# Nanobody mutations against a Desulfobulbaceae NAD(P)H-flavin reductase

The target was NAD(P)H-flavin reductase from Desulfobulbaceae: MALQLNFIERITRTPKANSYRFSRPIDFSFQAGQYMLLWPEASGSLVHPLSFSDGPQEDFLEFTKRMTGSAYCQSLESLRPGDQITAKGPLGSFSAEGIAGQIVCIAGGIGITPIRSILAELAHQHDRRAITLIYGNADEEDIAFEQELAALNLLNFQIVHVLQKPISRLQAHAGFINAEIIRAEVQQLESSTFLISGPPVMVKAVESQLATLGISQEQIRTDRFLGYS

The starting binder was a nanobody (VHH), numbered sequentially along its chain: QVQLQESGGGLVQPGGSLRLSCAASGFTFSDYFMYWVRQAPEKGLEWVSTINYDGSEKYYKDSVKGRFTVSRDNAKNTLYLQMNSLKPEDAAQYYCATDTPDSDDPFDYRGQGTQVTVSS

Predicted complex (target, then binder):
Amino acid sequence: MALQLNFIERITRTPKANSYRFSRPIDFSFQAGQYMLLWPEASGSLVHPLSFSDGPQEDFLEFTKRMTGSAYCQSLESLRPGDQITAKGPLGSFSAEGIAGQIVCIAGGIGITPIRSILAELAHQHDRRAITLIYGNADEEDIAFEQELAALNLLNFQIVHVLQKPISRLQAHAGFINAEIIRAEVQQLESSTFLISGPPVMVKAVESQLATLGISQEQIRTDRFLGYS
Amino acid sequence: QVQLQESGGGLVQPGGSLRLSCAASGFTFSDYFMYWVRQAPEKGLEWVSTINYDGSEKYYKDSVKGRFTVSRDNAKNTLYLQMNSLKPEDAAQYYCATDTPDSDDPFDYRGQGTQVTVSS
């Protein structure tokens, strides 16, 4: 069913990514890891799937998009408080639901958005499991939610940054997420479930790396986040 | 380079059926959401349907829900739209579209389209 969302504010996350917050409709609920289809302008011709980047318990709905010069992005940037957009959802089945063992999140770029939603929900639920986030970006300025992720109230939580262009400010592995990094940073591989979200090339590469570590398909959940959102 | 080619349009009476196909090449088809959009004369593009990368999730414009079915065959790199109970307002040029890794705008990549005409 189509919904009308009232725009609240834009929040700069990186030089190339912004968040957009909307008022939460009465009786609307979603599961962490889900997304909506959003039409940011009245003609109804511009649509894109965007994951929730906030926890399900917040009084607002938040989406985060890599900013380009596209007509879709220009429509998002033109929103003013009180403007309404059409949305459909919640949609999708990517989630941490039903995981019994340890949780390893692997995110690339803006694929962090459903992962942040999941981690925020786990923090809200006071989850006590060992949780590791392996988070890949090109360089430090691309790290969306750096402070927000570090501030999550999770008892046993580790963030591992992997940067193609590492810097001295931040402890990070150089290059791309690979089996050596995963083995070094994840203690109980056999009992872990891997939640992978990012561009399709990254997701496929990580799945291949996990296979070299003996990780079964039953241990892997993926969200092939669209390569530009 | 991304290539999309629609086929299967034609002339049909109200209440009739058509099945559209979209052959895709130049990208890894199974990695991306696919879309059906349409354009009636002197109107803008109108979203019709969306299908996720493995076909497990399918979404429709309200006016076509229950009449149209989107599907994909990832082994054949082909997207389909089964259109039943066609109405005069469904007459349009139909396009398939995708968000490929090189595109920052959904619908930057679409085919030449296939015409659906519904005669009363």
């Amino acid at each position: 069913m189509a919904l009308q969302l009232n725009f609240i504010e834009r929040i700069t996350r990186t030089p190339k990514a912004n968040s957009y917050r909307f008022s939460r409709p009465i009786d609307f609920s979603f599961q962490a890891g889900q997304y909506m289809l959003l039409w940011p302008e009245a003609s109804g011709s511009l649509v894109h799937p965007l994951s929730f980047s906030d926890g399900p318990q917040e009084d607002f709905l938040e989406f985060t998009k890599r900013m380009t010069g596209s007509a879709y992005c220009q429509s998002l940037e033109s929103l003013r408080p009180g403007d309404q957009i059409t949305a459909k959802g919640p949609l999708g089945s990517f989630s941490a639901e039903g995981i019994a063992g340890q949780i390893v999140c692997i995110a690339g770029g803006i694929g962090i958005t459903p992962i942040r939603s999941i981690l925020a929900e786990l923090a809200h639920q006071h989850d006590r499991r060992a949780i590791t986030l392996i988070y890949g970006n090109a360089d430090e300025e691309d790290i969306a939610f750096e402070q927000e992720l570090a501030a999550l109230n999770l008892l046993n939580f580790q963030i591992v940054h992997v940067l193609q262009k590492p810097i001295s400010r931040l402890q990070a592995h150089a290059g791309f997420i690979n089996a050596e990094i995963i083995r070094a940073e994840v203690q109980q591989l056999e009992s872990s479930t891997f939640l992978i979200s990012g561009p399709p090339v990254m997701v496929k590469a990580v799945e291949s790396q996990l296979a070299t570590l003996g990780i079964s398909q039953e241990q892997i959940r993926t969200d092939r986040f669209l390569g530009y959102s | 380079q991304v290539q999309l080619q629609e086929s299967g349009g034609g002339l049909v009476q109200p209440g009739g059926s058509l099945r559209l196909s979209c052959a895709a090449s130049g990208f890894t088809f199974s990695d991306y959401f696919m879309y059906w959009v349409r354009q009636a004369p002197e109107k803008g593009l109108e979203w019709v349907s969306t299908i996720n990368y493995d076909g497990s999730e399918k979404y429709y414009k309200d006016s076509v829900k229950g009449r149209f079915t989107v599907s994909r065959d990832n082994a054949k790199n082909t997207l389909y739209l089964q259109m039943n109970s066609l109405k005069p307002e469904d007459a349009a040029q139909y396009y398939c579209a995708t968000d490929t890794p090189d595109s920052d705008d959904p619908f930057d990549y679409r085919g030449q389209g296939t015409q659906v005409t519904v005669s009363s």

All structures and binding effects here were predicted by computation, and none was measured.

## Round 1: Ser30 to Gln, Pro101 to Phe

These substitutions reduced predicted affinity for the target. In the starting binder, Ser30 in CDR1 only grazed target Arg224, and Pro101 in CDR3 had no steady contact. The variant could not be placed reliably, so contacts did not explain the loss. Neither mutation was kept.

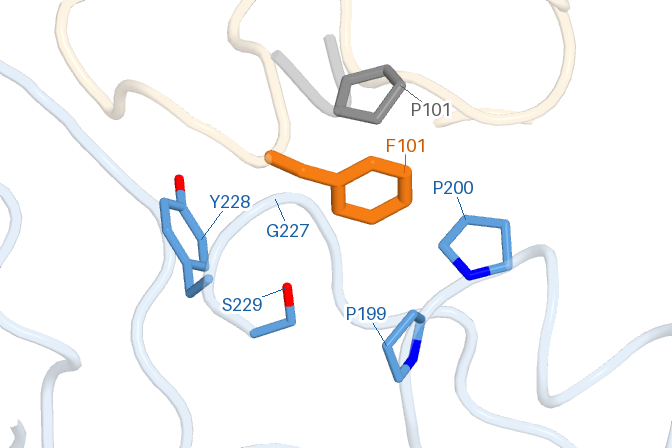
Pro101 to Phe, with the old side chain in gray, the new one in orange, and target residues including Pro200 and Tyr228 in blue. Throughout, dashed lines are the polar contacts of just the one model drawn; the text follows the consensus of the predictions, so the two can differ.

## Round 2: Thr28 to Asp, Phe33 to Gln, Pro101 to Met, Phe107 to Tyr

The modelled consequence for complex formation was a large loss, and the set was dropped. Binder Phe33 in CDR1 had packed against target Tyr35 and Pro49, and Phe107 in CDR3 against target Ser45 and Val47, while Thr28 only brushed target Lys204. Losing the Phe33 ring may have hurt, but no dependable pose emerged and no mutation was isolated.

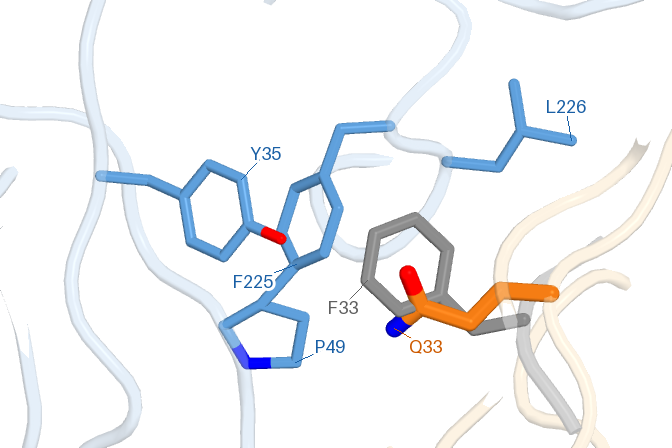
Phe33 to Gln, with target Tyr35, Pro49, Phe225 and Leu226.

## Round 3: Glu57 to Gln

This variant gave a predicted affinity loss and was discarded. Binder Glu57 in CDR2 had hydrogen-bonded to target Tyr35 and the Ser93 backbone while resting against Gly92. Gln is similar in size but uncharged, which suggested that the carboxylate mattered, although the new pose was too uncertain to show how.

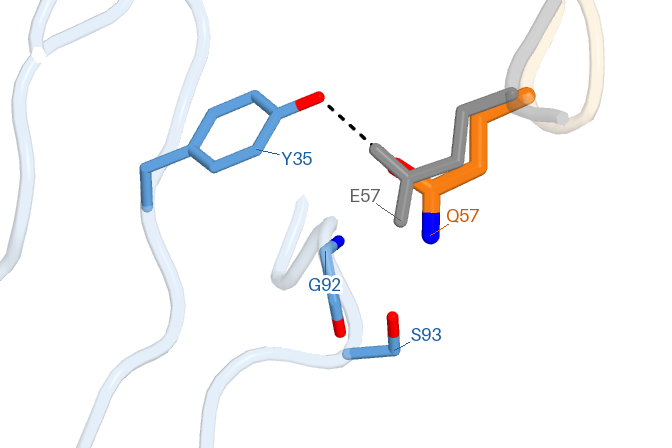
Glu57 to Gln, with target Tyr35, Gly92 and Ser93.

## Round 4: Asp99 to Pro, Asp104 to Lys

Computed affinity decreased sharply relative to the current lead, which remained the starting design. In CDR3, Asp99 had hydrogen-bonded to target His48 and lain against Leu226 and Tyr228, while Asp104 contacted target Thr68. The pair constrained the backbone at one position and reversed the charge at the other. With no reliable pose, this round could not separate those effects.

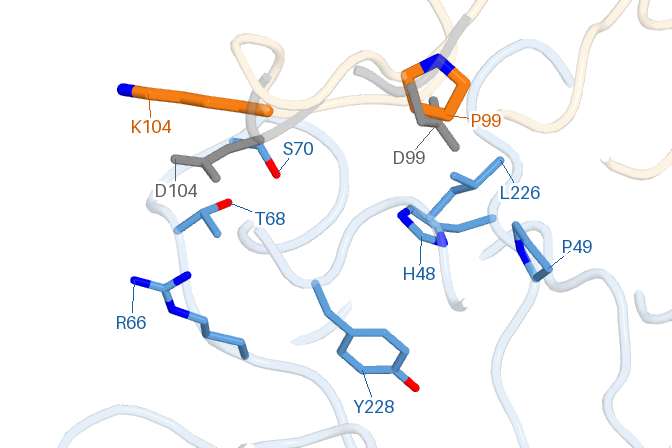
Asp99 to Pro and Asp104 to Lys, with target residues including His48, Thr68, Leu226 and Tyr228.

## Round 5: Thr50 to Phe, Glu57 to Asp, Ser103 to Thr, Asp105 to Glu

This variant was expected to bind more strongly than the current lead and replaced it, carrying all four mutations forward.

In CDR2, Thr50 had scarcely reached target Leu37, whereas Phe50 packed against both Leu37 and Tyr35, a surface suited to a hydrophobic ring. Binder Asp57 kept the hydrogen bond to target Tyr35, contacted Leu91 and bonded to the backbone of Gly92 instead of Ser93.

In CDR3, the longer Glu105 retained contact with target Ser70 and reached Ala71, packing against it and hydrogen-bonding to its backbone. Binder Thr103 had no steady partner. Elsewhere, Tyr59 gained contact with target Lys88, and Pro106 with target Leu46. No single mutation could be credited from this round alone.

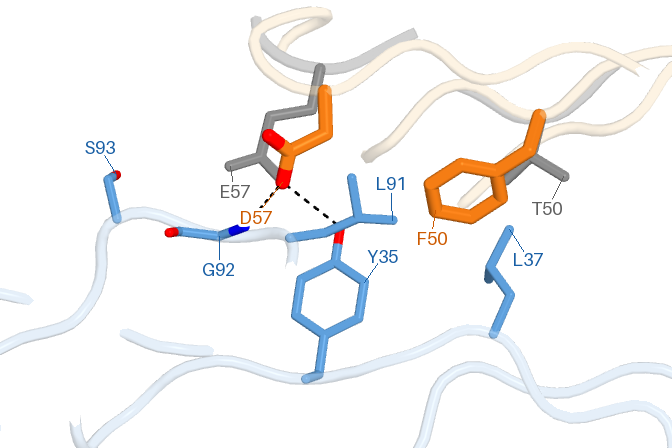
Glu57 to Asp and Thr50 to Phe, with target Tyr35, Leu37, Leu91, Gly92 and Ser93.

## Round 6: Tyr53 to Phe, Asp104 to Glu

The binder's modelled hold on the target was weaker, and the pair was dropped. In the current lead, Asp104 formed a salt bridge with target Lys65, packed against His48 and Thr68, and hydrogen-bonded to His48 through its own backbone. Glu104 traded all of this for a salt bridge with target Arg66, perhaps because it was too long for the original site. Binder position 53 in CDR2 made only glancing contact with either ring.

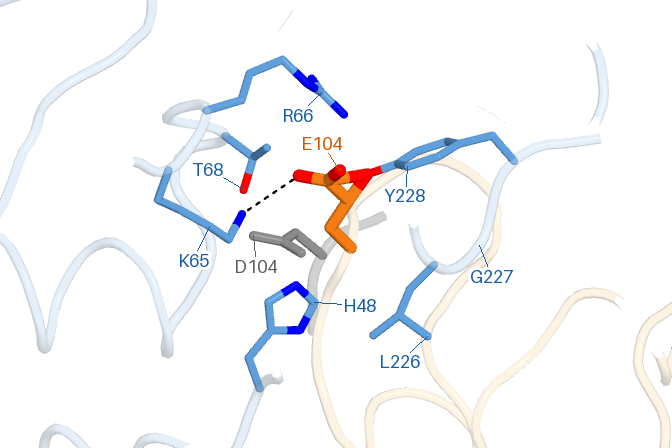
Asp104 to Glu, with target residues including His48, Lys65, Arg66 and Thr68.

## Round 7: Tyr53 to Phe, Tyr59 to Trp, Thr103 to His, Asp104 to Ile

Together these substitutions lowered predicted affinity, and none was retained. Trp59 in CDR2 added target Met1 and Leu37 to the existing Lys88 and Leu91 contacts, and binder His103 reached target Tyr228. However, Phe53 had no stable contact, and Ile104 only skimmed target Thr68 and Ser70. The extra packing may have been too little to offset the lost Asp104 interactions.

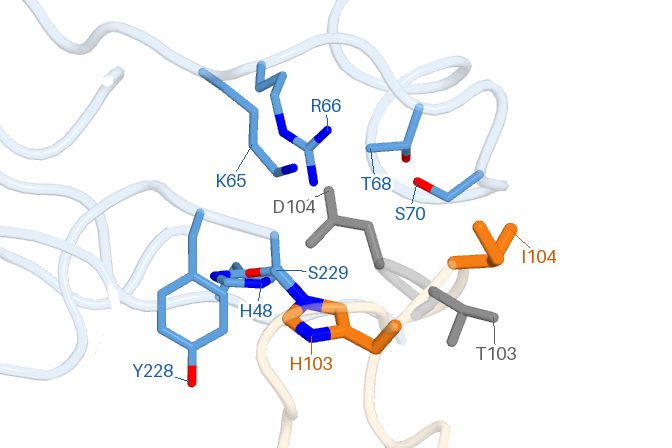
Asp104 to Ile and Thr103 to His, with target residues including His48, Lys65, Thr68 and Tyr228.

## Round 8: Tyr53 to Trp, Glu105 to Gln

The pair made essentially no difference to modelled complex formation, so the current lead stood. The larger Trp53 settled against target Arg224. Binder Gln105 kept the hydrogen bond to the target Ala71 backbone but lost the packing there and on Ser70, and framework Asp62 lost its salt bridge with target Lys88. Either both mutations were tolerated or their effects cancelled.

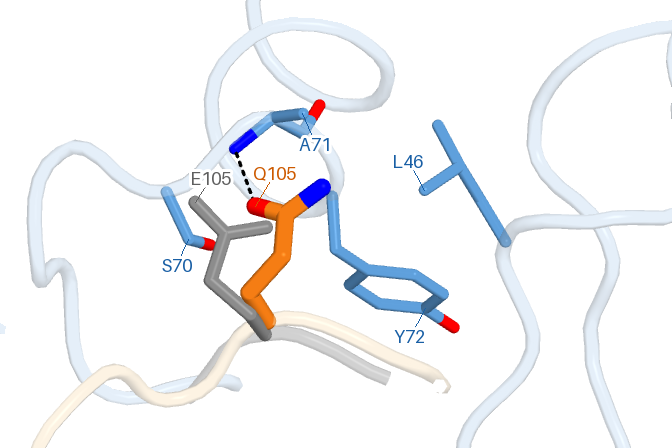
Glu105 to Gln, with target Leu46, Ser70, Ala71 and Tyr72.

## Round 9: Asp104 to Leu

This mutation led to a predicted affinity loss and was not kept. Binder Leu104 still contacted target Thr68, and its backbone hydrogen-bonded to Ser70, but the Lys65 salt bridge and the His48 interactions were gone. Leu is branched much like Asp, so shape alone appeared insufficient beside this charged part of the target.

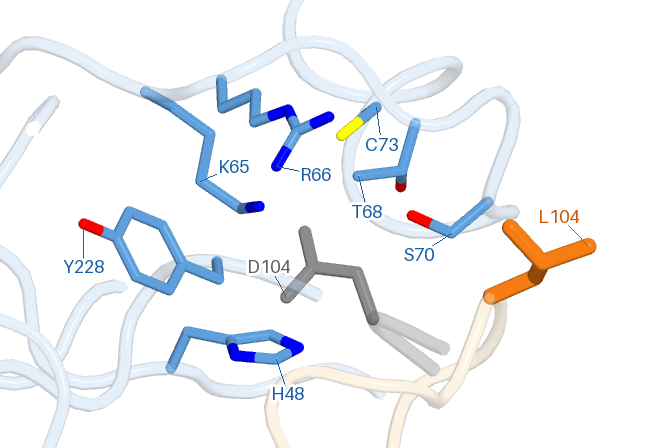
Asp104 to Leu, with target residues including His48, Lys65, Thr68 and Ser70.

## Round 10: Asp57 to Glu

Computed affinity decreased against the current lead after this reversion, so Asp57 stayed. Binder Glu57 still hydrogen-bonded to target Tyr35 and the Gly92 backbone and packed against Leu91, so local contacts explained little. Farther away, Asp104 lost its backbone hydrogen bond to target His48, hinting that the longer side chain shifted the binder. The result supported Asp57 as a contributor in round 5.

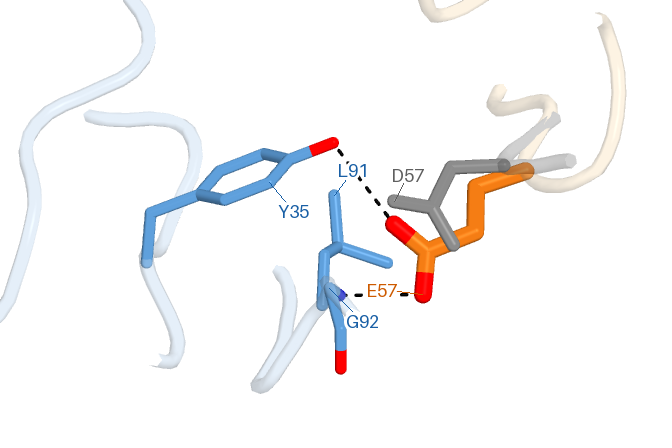
Asp57 to Glu, with target Tyr35, Leu91 and Gly92.

## Round 11: Asp104 to Ser

The variant was expected to bind more weakly than the current lead and was set aside. Binder Ser104 made no lasting contact where Asp had engaged target His48, Lys65 and Thr68. A small hydroxyl apparently could not stand in for the carboxylate, and together with the Glu and Leu variants this pointed to a need for both charge and fit.

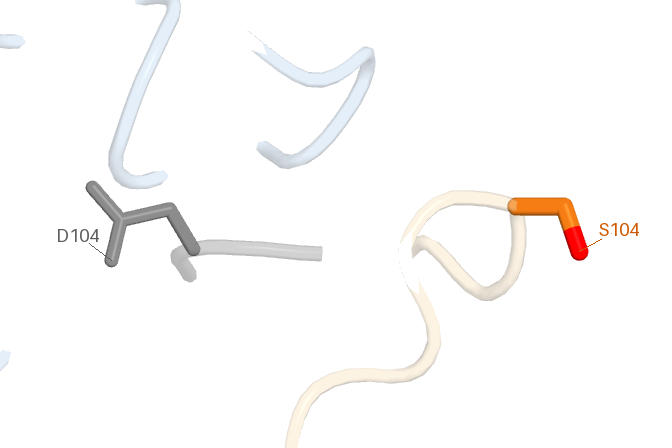
Asp104 to Ser, with the old binder laid onto the new pose and no target residue close enough to be drawn.

## Round 12: Phe50 to Pro, Asp99 to Lys

The binder's predicted hold was far weaker, and both mutations were rejected. Phe50 had covered target Tyr35 and Leu37, and Asp99 had hydrogen-bonded to target His48. Pro removed the aromatic surface and may have distorted the backbone, while Lys brought a long, positive side chain. The variant had no trustworthy pose to distinguish these explanations.

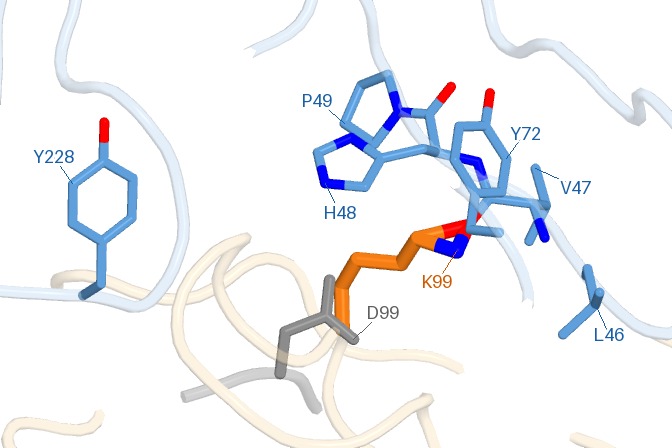
Asp99 to Lys, with target residues including Val47, His48, Pro49 and Tyr228.

## Round 13: Tyr32 to Arg, Asp108 to Ala

These substitutions greatly enhanced predicted affinity, and the variant became the current lead. Arg32 in CDR1 lay against target Leu226 just as Tyr had, and position 108 in CDR3 had no steady contact before or after. Binder Asp57 gained packing against target Tyr35, the Thr103 backbone bonded to target Ser70, and Asp104 lost its packing against target Thr68.

These modest shifts did not explain so large a gain. Both mutations made the binder's net charge more positive and might have altered its loop conformations, but neither was tried alone.

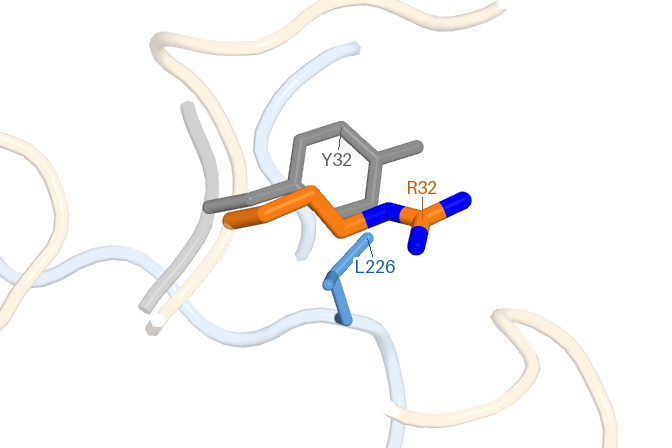
Tyr32 to Arg, with target Leu226.

## Round 14: Glu105 to Gly

The computed effect on complex formation was a loss, so Glu105 was retained. Gly gave up the packing against target Ser70 and Ala71 and the hydrogen bond to the Ala71 backbone. Binder Asp104 took over the Ala71 interactions, but Asp57, Tyr59 and Thr103 each lost contacts. A side chain reaching Ala71 may have helped seat CDR3, and Gly may also have loosened the loop.

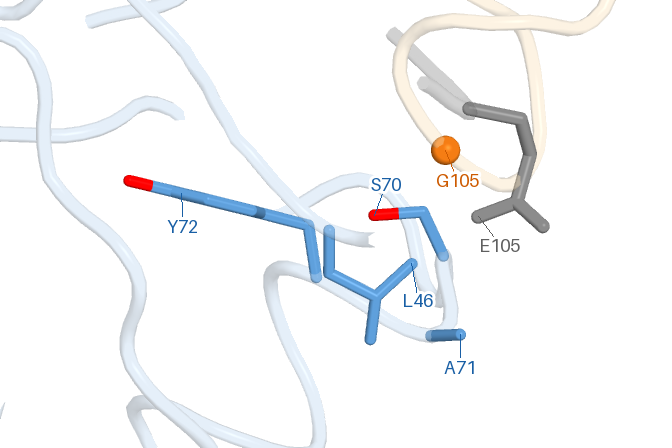
Glu105 to Gly, with target Leu46, Ser70, Ala71 and Tyr72.

## Round 15: Asp99 to Pro

This mutation produced a predicted affinity gain and was carried into the current lead. Binder Pro99 exchanged a hydrogen bond to target His48 for packing against His48 and Leu226. The binder's own Tyr35 gained a hydrogen bond to the target Val47 backbone, framework Trp47 contacted target Leu37, and Asp104 regained target Thr68, although Thr103 and Pro106 lost contacts with target Ser70 and Tyr72, respectively.

A compact, nonpolar ring seemed to suit this site and may have steadied CDR3. The loss in round 4 therefore probably came from Asp104 to Lys, though the surrounding sequence differed then.

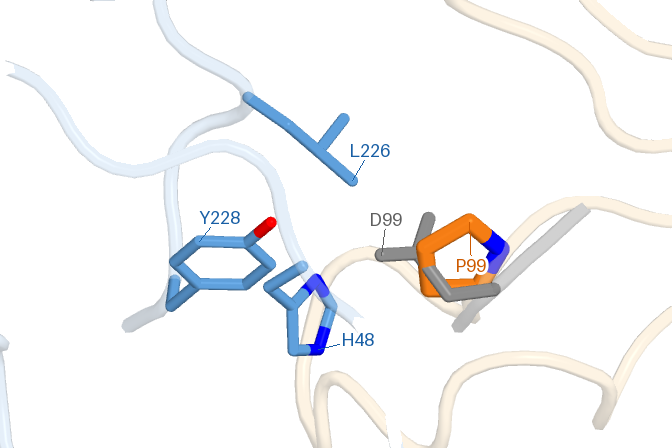
Asp99 to Pro, with target His48, Leu226 and Tyr228.

## Round 16: Arg32 to Tyr, Phe50 to Thr, Glu105 to Gln, Phe107 to Tyr

Modelled affinity fell steeply relative to the current lead, and the set was discarded. Binder Phe50 had packed against target Tyr35, Leu37, Pro49 and Leu91, whereas Thr50 only grazed Leu37, and Tyr32 hardly reached target Leu226. Gln105 kept its bond to the target Ala71 backbone, and Tyr107 kept its packing while adding a hydrogen bond to the target Ser45 backbone. Binder Tyr35, Asp57 and Tyr59 also lost interactions. The reversions at 32 and 50 were plausible causes, but neither was isolated.

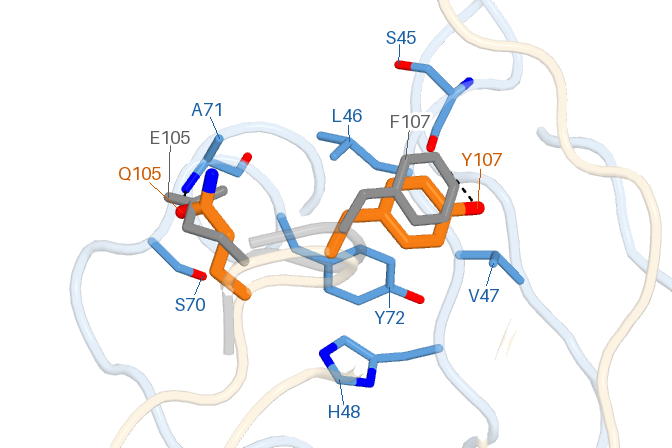
Glu105 to Gln and Phe107 to Tyr, with target residues including Ser45, Val47, Ser70 and Ala71.

## The resulting design

The best design came from round 15 and carried Arg32, Phe50, Asp57, Pro99, Thr103, Glu105 and Ala108. It had a confidently modelled interface and was predicted to bind far better than the start.

Its sequence was: QVQLQESGGGLVQPGGSLRLSCAASGFTFSDRFMYWVRQAPEKGLEWVSFINYDGSDKYYKDSVKGRFTVSRDNAKNTLYLQMNSLKPEDAAQYYCATPTPDTDEPFAYRGQGTQVTVSS

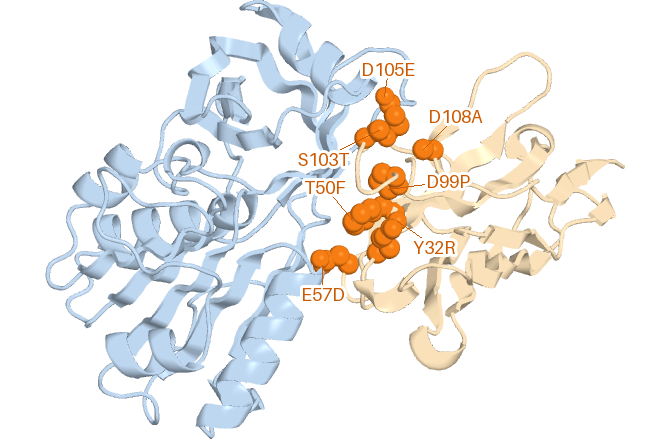
The whole final complex, with the target pale blue, the binder pale orange and side chains that differ from the start as orange spheres.

## What the target wanted from a binder

The predictions most clearly favored short acidic side chains at two binder positions: Asp104 beside target Lys65 and His48, and Asp57 beside target Tyr35 and Gly92. They also favored Pro99 against target His48 and Leu226, and a polar side chain at 105 long enough to reach target Ala71.

Aromatic Phe50, covering target Tyr35, Leu37, Pro49 and Leu91, was supported only in combinations, as was the Arg32 and Ala108 pair. Unchanged residues carried much of the remaining interface, with Asp31 forming salt bridges to target Lys204 and Arg224, and binder Phe33, Trp47, Tyr59, Pro106 and Phe107 supplying packing.

The predictions argued against replacing Asp104, lengthening or neutralizing the acid at 57, and removing the side chain at 105. Less directly, they disfavored losing the rings at 33 and 50, or adding bulk at the expense of established polar contacts.